Designing an antibody against a Colwellia DUF4878 protein

The target is a DUF4878 domain-containing protein from an unclassified Colwellia. Its binding site spans helices and their connecting loops and is rich in charged residues. The binder is an antibody Fv.

Target sequence: MSEKQVATSFFNAIYNEKDIDKAIALSSADFKKEIEKYHTASNVARRLFNMSFDSVSLHTSAKKKQILDNYNIQVTMMIQFTGKRDGNSYKDYKKILLIKNKDQWLVDKLVED

Starting antibody: VH: EVQLVQSGAEVKKPGASVKVSCKASGYTFTDYIIYWVRQAPGQGLEWIGEIFPPPGDSNFNEKFKSRATLTVDTSTSTAYLELSSLRSEDTAVYYCARIGNEAYWGQGTLVTVSS VL: DIQMTQSPSSLSASVGDRVTITCKASQNIYNELAWFQQKPGKAPKGLIRSASTLLSGVPSRFSGSGSGTDFTLTISSLQPEDFATYYCQQLFSSKITFGQGTKVEIK

Folding the sequences together gives this model.
């Protein structure tokens, strides 16, 4: 899966599927520990991301940065959310870091600004 | 090994307050939500509220919101439930729990409210 | 608030029987449902999370299924230690609710 596919699959698991185990499987070991604190996808949305939708469309940003160090490739990506909450339409965004581990892209953390 | 150890049984008169403690061990206390649930004799489980140890935010069942206070002491890894203006209907076993990928419950604290 | 309705309220069964307990939510909760076992005088014990994921240390005779509004706990071959009251719990809403419980008794 590409880094864009992993990012969209991760947030789709949280927001549209409510499948926390799928979100964990798309996460690095460190980010898995953060997600597990919240027990459900709905709690991850409410408390970790502080952003709730009943359903949402996801769009990846063209803004992307690859950082090569001795052993790792990293991508910073902006995800735009368009959706509804309590019958009203909202737009919001999150910036995330993805890492590549053994040819698998994984969501690693939320990035501020 | 994760453990939640609660304070002992209490007998209270109507109008009094009770404070139940829940001491956690075997995990990083500040990383997990603590839930409070009660069970009246012969009845089912009723959620009271929850607290995230830092920053200490609480969320309540509306039934209890005016009378219940949830606090934590991170230095002792202890959560507290305080319920005020007690009535006979508040007689129950009170549980703390850490519910998630694993479910851990305290042993329960019987609170009896009688004249 | 999301109401959780269990069926039946009680049942009698023999060792070796297949037991099925249902839980219905008043609205879609996806798979964000847990099952608990409680024996008299004891704290509840977790069995299943996310509707179908068995918790660590829980015997494989327990299984969960369902999504949306209709959920099922199944005990494939009832054992003497399984006589207890079983509760479902939704964790979809910020306001958690439980089913009223199902008591499983020996016949």
């Amino acid at each position: 899966m590409s880094e864009k596919q992993v990012a969209t699959s991760f947030f789709n698991a949280i927001y549209n599927e409510k499948d926390i185990d799928k979100a964990i499987a798309l996460s690095s070991a460190d980010f898995k520990k953060e997600i597990e604190k919240y027990h459900t996808a709905s709690n991850v949305a409410r408390r970790l991301f502080n952003m709730s939708f009943d359903s949402v469309s996801l769009h990846t940003s063209a803004k992307k940065k690859q950082i090569l160090d001795n052993y790792n490739i990293q991508v910073t990506m902006m995800i735009q959310f368009t959706g509804k909450r309590d019958g009203n339409s909202y737009k919001d965004y999150k910036k995330i870091l993805l890492i590549k581990n053994k040819d698998q892209w994984l969501v690693d953390k939320l990035v501020e600004d | 090994e994760v453990q939640l150890v609660q304070s002992g049984a209490e007998v209270k008169k109507p109008g009094a307050s009770v404070k139940v403690s829940c001491k956690a061990s075997g995990y990083t206390f500040t990383d997990y939500i603590i839930y409070w649930v009660r069970q009246a004799p012969g009845q089912g489980l009723e959620w009271i509220g929850e607290i995230f140890p830092p920053p200490g935010d609480s969320n309540f069942n509306e039934k209890f919101k005016s009378r219940a206070t949830l606090t934590v002491d991170t230095s002792t890894s202890t959560a507290y439930l305080e319920l005020s203006s007690l009535r006979s209907e508040d007689t129950a076993v009170y549980y703390c729990a850490r519910i998630g990928n694993e479910a851990y419950w305290g042993q329960g604290t019987l609170v009896t409210v009688s004249s | 608030d999301i109401q959780m309705t269990q069926s039946p309220s009680s049942l009698s069964a023999s060792v070796g029987d297949r037991v099925t307990i249902t839980c219905k939510a008043s609205q879609n909760i996806y798979n964000e449902l847990a099952w608990f076992q409680q024996k008299p005088g004891k704290a509840p014990k977790g069995l299943i999370r996310s509707a179908s994921t068995l918790l660590s240390g829980v015997p494989s005779r327990f299984s969960g299924s369902g999504s949306g509004t209709d959920f099922t706990l199944t005990i494939s071959s009832l054992q003497p230690e399984d006589f207890a009251t079983y509760y479902c719990q939704q964790l979809f809403s910020s306001k958690i609710t439980f089913g009223q419980g199902t008591k499983v008794e020996i016949k």

Antibody residues carry H: for the heavy chain or L: for the light chain and are numbered sequentially along each; unprefixed residues belong to the target. At the start, the heavy chain meets E36 through H39 and R47, while the light chain meets K18, D21, T40 through S42 and R46. All structures and outcomes here are computed predictions, not measurements.

1. What does H:G100->H / L:Y30->I do? The CDR-H3 glycine grazes H39, and the CDR-L1 tyrosine lies against K18. Prediction: The design ranks lower than the starting antibody, which remains the current lead. No reliable binding arrangement emerges, so contacts cannot show which substitution is responsible.

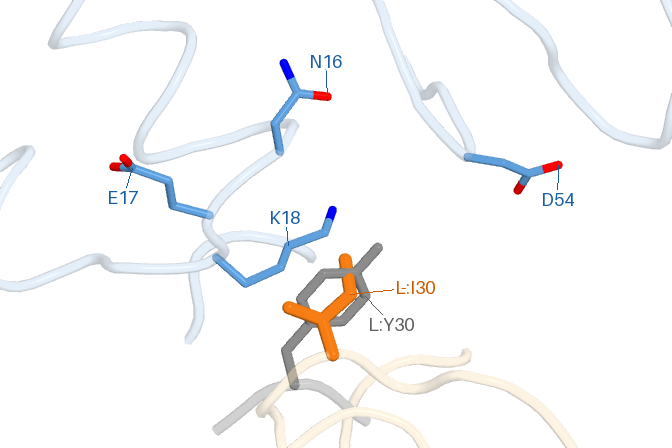
L:Y30->I near N16, E17, K18 and D54, with the old side chain gray, the new one orange and target residues blue. Here and below, any dashes link polar atoms that lie close in one sampled model; the description keeps to bonds found in a majority of the models.

2. How does H:Y32->E / L:E32->L fare? The tyrosine brushes H39; the glutamate rests against K18 and hydrogen-bonds to S42 and the backbone of A41 and S42. Prediction: It comes out far behind, with its placement uncertain. Leucine cannot make the glutamate's hydrogen bonds, a likely cost, though the heavy-chain substitution may contribute.

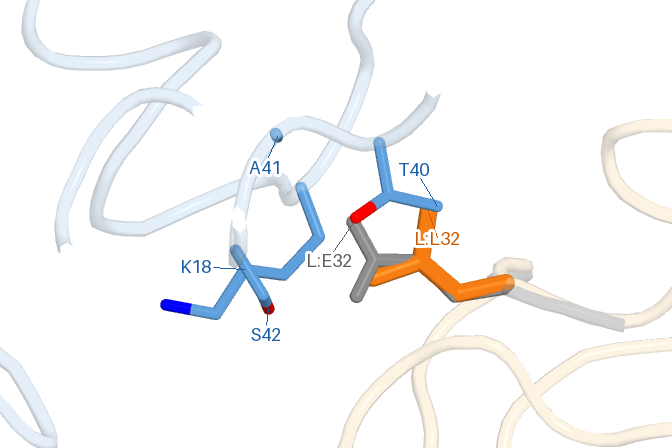
L:E32->L overlaid on the earlier pose, with K18, T40, A41 and S42.

3. What about H:G100->A / L:L91->T? The glycine skims H39, while the CDR-L3 leucine packs against T40. Prediction: The pair is expected to hurt binding. Alanine makes only glancing contacts, threonine meets H39 instead of T40, and H:F52 leaves R47, although L:E32 gains packing with S42. Threonine may be too short to cover T40.

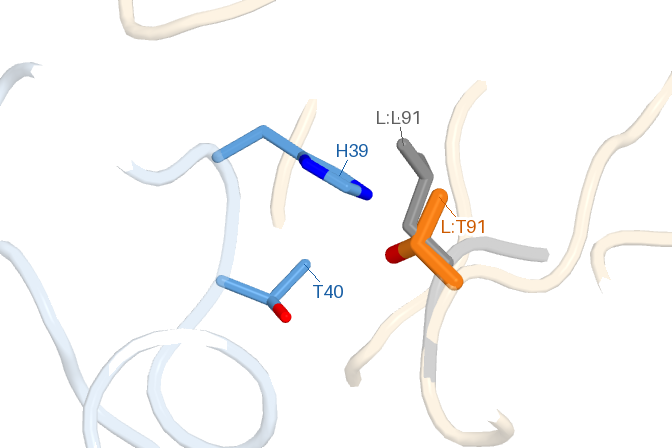
L:L91->T beside H39 and T40.

4. What follows from L:Y30->N / L:R49->L? The tyrosine contacts K18, and the framework arginine forms a salt bridge with D21. Prediction: This design is far inferior by the score and has no dependable pose. Removing the charge that pairs with D21 is a plausible cause, alongside losing the ring at K18.

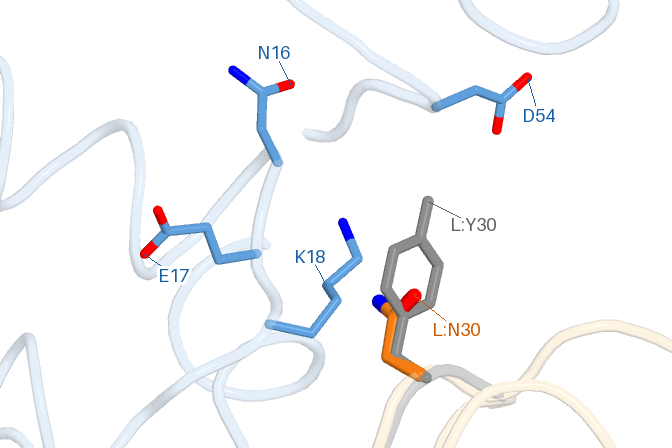
L:Y30->N overlaid on the earlier pose, with N16, E17, K18 and D54.

5. Does H:I33->V matter? This CDR-H1 isoleucine has only marginal contact with H39. Prediction: The design ranks about level, and the current lead stays. Valine makes no consistent target contact, suggesting that the removed methyl group contributes little.

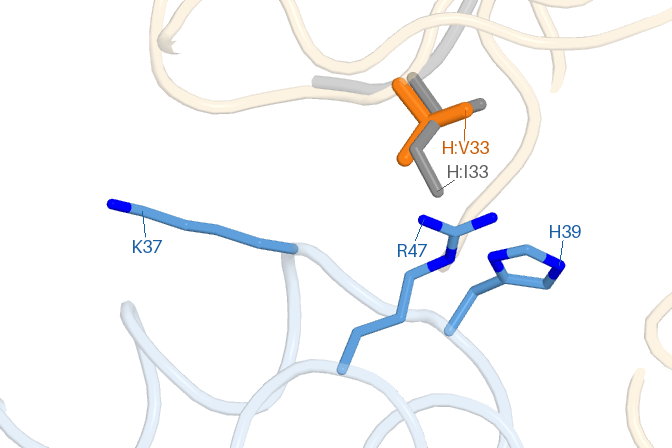
H:I33->V near K37, H39 and R47.

6. What does L:S50->M / L:F92->L do? The CDR-L2 serine has no regular target partner; the phenylalanine lies against K18 and makes a backbone hydrogen bond with R46. Prediction: It ranks higher and becomes the current lead. Methionine reaches I20, while leucine keeps the old contacts and adds a backbone hydrogen bond with S42. These gains may outweigh a lost hydrogen bond between H:N101 and E36, but neither substitution can be credited alone.

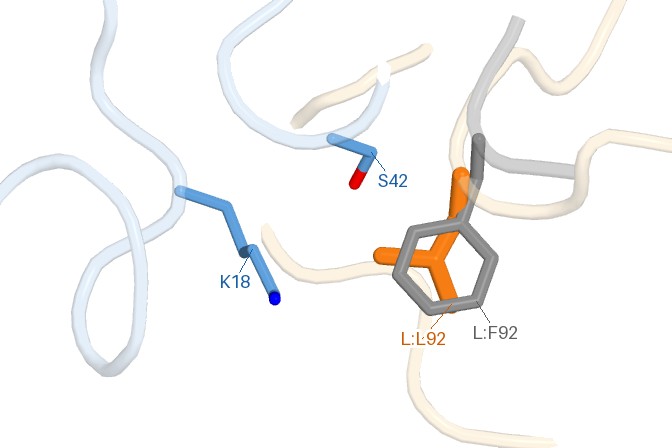
L:F92->L beside K18 and S42.

7. How does L:N31->L / L:M50->D compare? The asparagine grazes K18, and the methionine rests on I20. Prediction: It falls far behind the current lead and cannot be placed reliably. Aspartate may suit neither the nonpolar I20 nor the acidic D19 and D21, though the leucine's share is unknown.

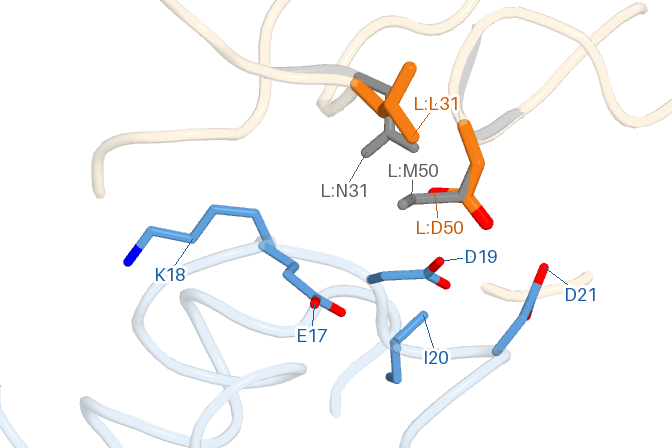
L:N31->L / L:M50->D overlaid on the earlier pose, with E17 through D21.

8. What happens with H:F52->Y / L:Y30->S? The CDR-H2 phenylalanine meets Y38, and the tyrosine meets K18. Prediction: The design is inferior by the score. H:Y52 contacts R47 instead of Y38, and L:M50 loses I20. Serine still touches K18, whose backbone gains a hydrogen bond from L:N31. These mixed changes offer no clear explanation.

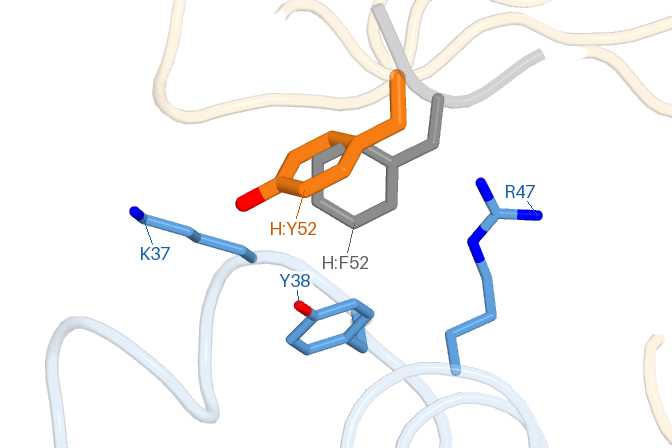
H:F52->Y near K37, Y38 and R47.

9. What is the effect of H:N101->L? In the current lead, this CDR-H3 asparagine only brushes E36. Prediction: The design comes out ahead and is carried forward. Leucine packs against I20, I24 and E36, and its backbone hydrogen-bonds to that of E36. L:M50 shifts from I20 to D19 and L:L91 gains H39, while H:F52 leaves Y38 and H:I99 loses its backbone bond with H39. Covering the target's nonpolar isoleucine patch probably explains the gain.

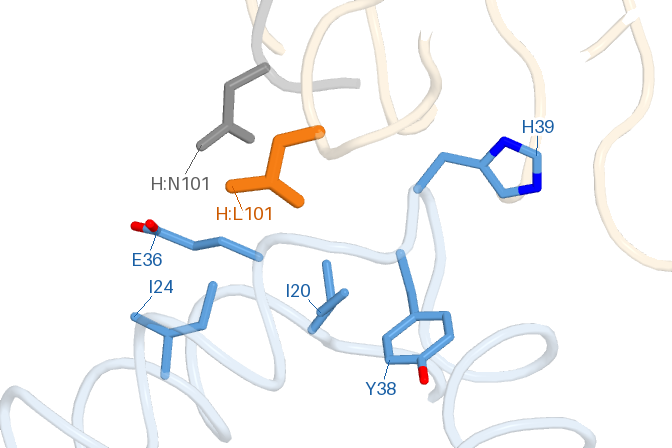
H:N101->L among I20, I24, E36, Y38 and H39.

10. What does L:R49->H do? The arginine pairs with D21 in a salt bridge. Prediction: This substitution is expected to hurt binding greatly, and no trustworthy pose results. Histidine is shorter and mostly uncharged at neutral pH, so it probably cannot sustain the bridge.

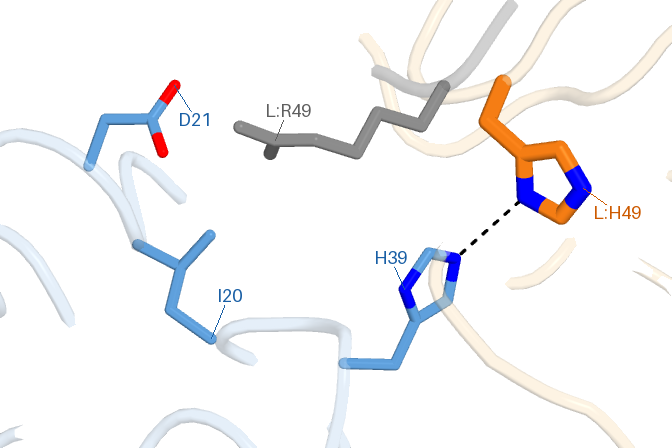
L:R49->H near I20, D21 and H39.

11. How does H:Y35->D fare? The tyrosine both lies against H39 and hydrogen-bonds to it. Prediction: The design ranks far lower. Aspartate has no lasting target contact, and the losses spread: H:L101 leaves I20, L:E32 no longer packs against S42, and L:L91 loses its backbone bond with T40. The ring probably helps seat the H39 loop for neighboring residues.

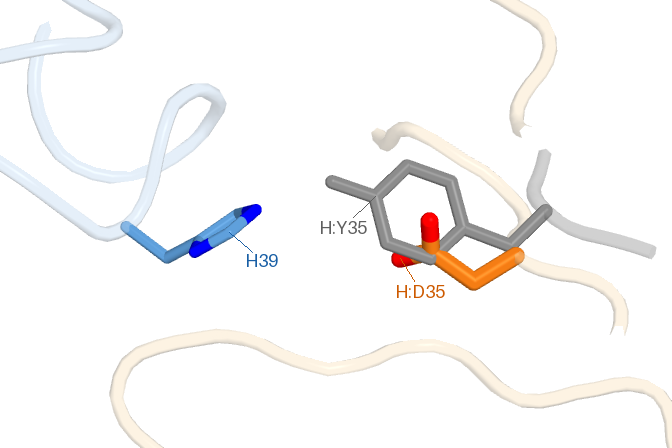
H:Y35->D beside H39.

12. What about H:L101->G? The leucine contacts I20, I24 and E36, with a backbone hydrogen bond to E36. Prediction: It comes out behind. Glycine merely skims E36 and H39, and H:Y35 loses its packing with H39, although H:F52 regains Y38. This supports the idea that the isoleucine patch favors a nonpolar side chain here.

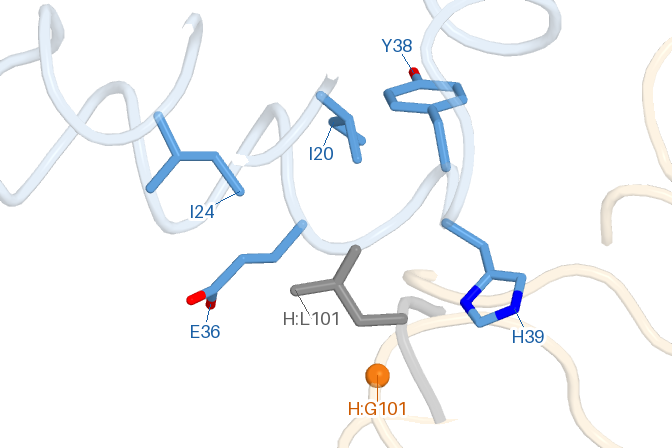
H:L101->G among I20, I24, E36, Y38 and H39.

13. What follows from H:G100->N / H:L101->Y? The glycine runs lightly along E36 through H39, and the leucine covers I20, I24 and E36. Prediction: The pair is far inferior by the score. Asparagine packs against H39 while H:I99 ceases to; tyrosine retains I24 and E36 but loses I20 and the backbone bond. Added bulk at either position may unsettle the loop.

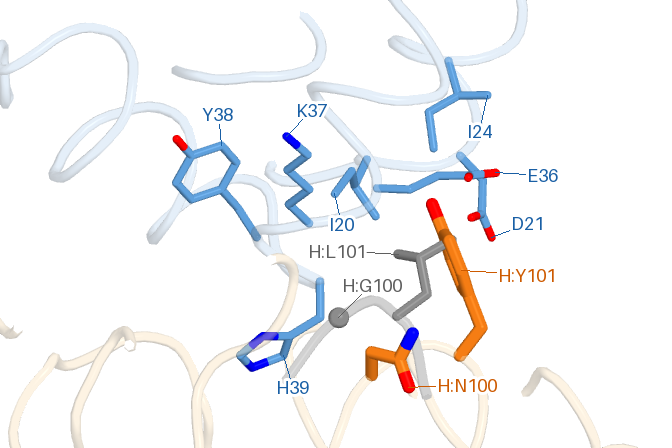
H:G100->N / H:L101->Y with I20, D21, I24 and E36 through H39.

14. How does L:L91->S / L:I96->L compare? The original leucine contacts H39 and T40, with a backbone hydrogen bond to T40; the isoleucine grazes H39. Prediction: The design ranks far lower. Serine keeps only H39, and L:L96 has no regular partner. As with threonine, a shorter residue at L:91 loses T40, which may account for part of the drop.

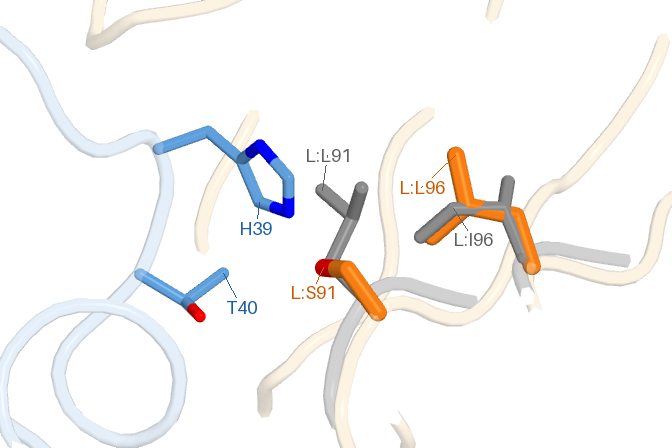
L:L91->S / L:I96->L beside H39 and T40.

15. What happens with H:I33->A / L:L91->Q? The isoleucine now rests on Y38, and the leucine engages H39 and T40. Prediction: The design is superior by the score and becomes the current lead. Alanine gives up Y38, glutamine preserves the leucine's packing and backbone bond, and H:D57 gains a salt bridge with R47. Glutamine's length may maintain the fit while alanine lets CDR-H2 approach, but their effects are not separated.

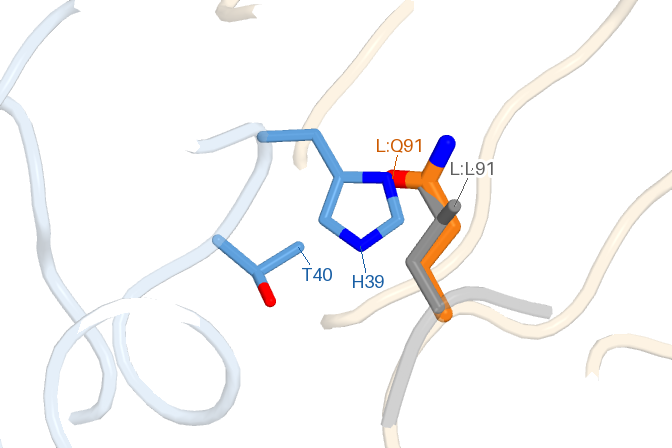
L:L91->Q beside H39 and T40.

16. What is the effect of L:T53->S? This CDR-L2 threonine lightly touches D21. Prediction: The result is roughly a tie, so threonine stays. Serine brushes D21 too, and H:L101 picks up packing with I24. The methyl group seems to matter little at this edge of the site.

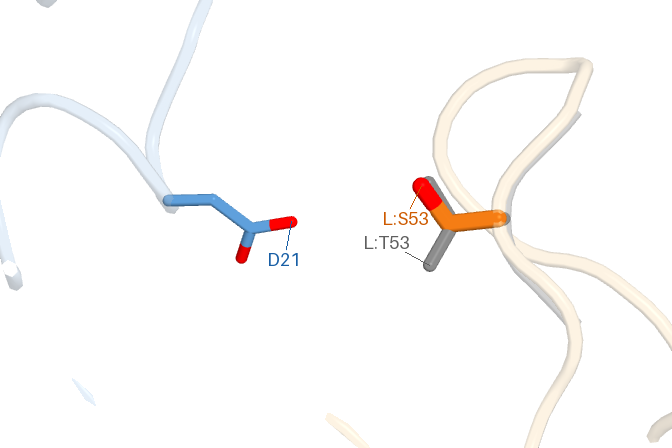
L:T53->S beside D21.

17. What does H:G100->E / L:M50->F do? The glycine skims E36 through H39, and the methionine lies against D19. Prediction: The design comes out far behind, without a dependable pose. Glutamate may crowd the loop or repel E36, and a rigid ring may fit less readily than methionine, but there are no contacts to confirm either idea.

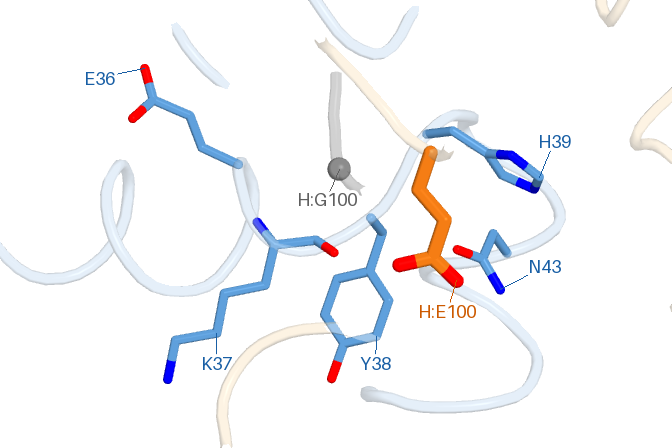
H:G100->E overlaid on the earlier pose, with E36 through H39 and N43.

Design 15 is the best overall, ranking far higher than the start with a confidently predicted interface. It carries H:I33->A / H:N101->L / L:S50->M / L:L91->Q / L:F92->L.

Final antibody: VH: EVQLVQSGAEVKKPGASVKVSCKASGYTFTDYAIYWVRQAPGQGLEWIGEIFPPPGDSNFNEKFKSRATLTVDTSTSTAYLELSSLRSEDTAVYYCARIGLEAYWGQGTLVTVSS VL: DIQMTQSPSSLSASVGDRVTITCKASQNIYNELAWFQQKPGKAPKGLIRMASTLLSGVPSRFSGSGSGTDFTLTISSLQPEDFATYYCQQQLSSKITFGQGTKVEIK

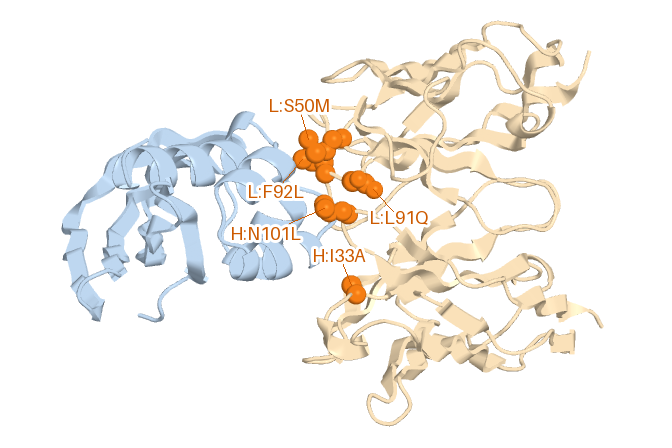
The final complex, with the target pale blue, the binder pale orange and side chains that differ from the start as orange spheres.

What does this target want from a binder? The predictions favor close packing around H39, flanked by polar and charged anchors. Single substitutions give the clearest support to tyrosine at H:35 against H39, arginine at L:49 opposite D21, and a medium-sized nonpolar side chain, leucine, at H:101 against I20 and E36.

Paired substitutions suggest keeping glutamate at L:32 for A41 and S42, tyrosine at L:30 for K18, and a residue at L:91 long enough to span H39 and T40, such as leucine or glutamine. Methionine at L:50 and leucine at L:92 are favored together, and H:33 can be small. The final model also pairs H:D31 with K37 and H:D57 with R47, though neither aspartate is varied.

The predictions argue against removing the anchors, shortening L:91 or placing an acid at L:50. They also favor leaving H:G100 alone: every design that enlarges it ranks lower, although each carries a second substitution.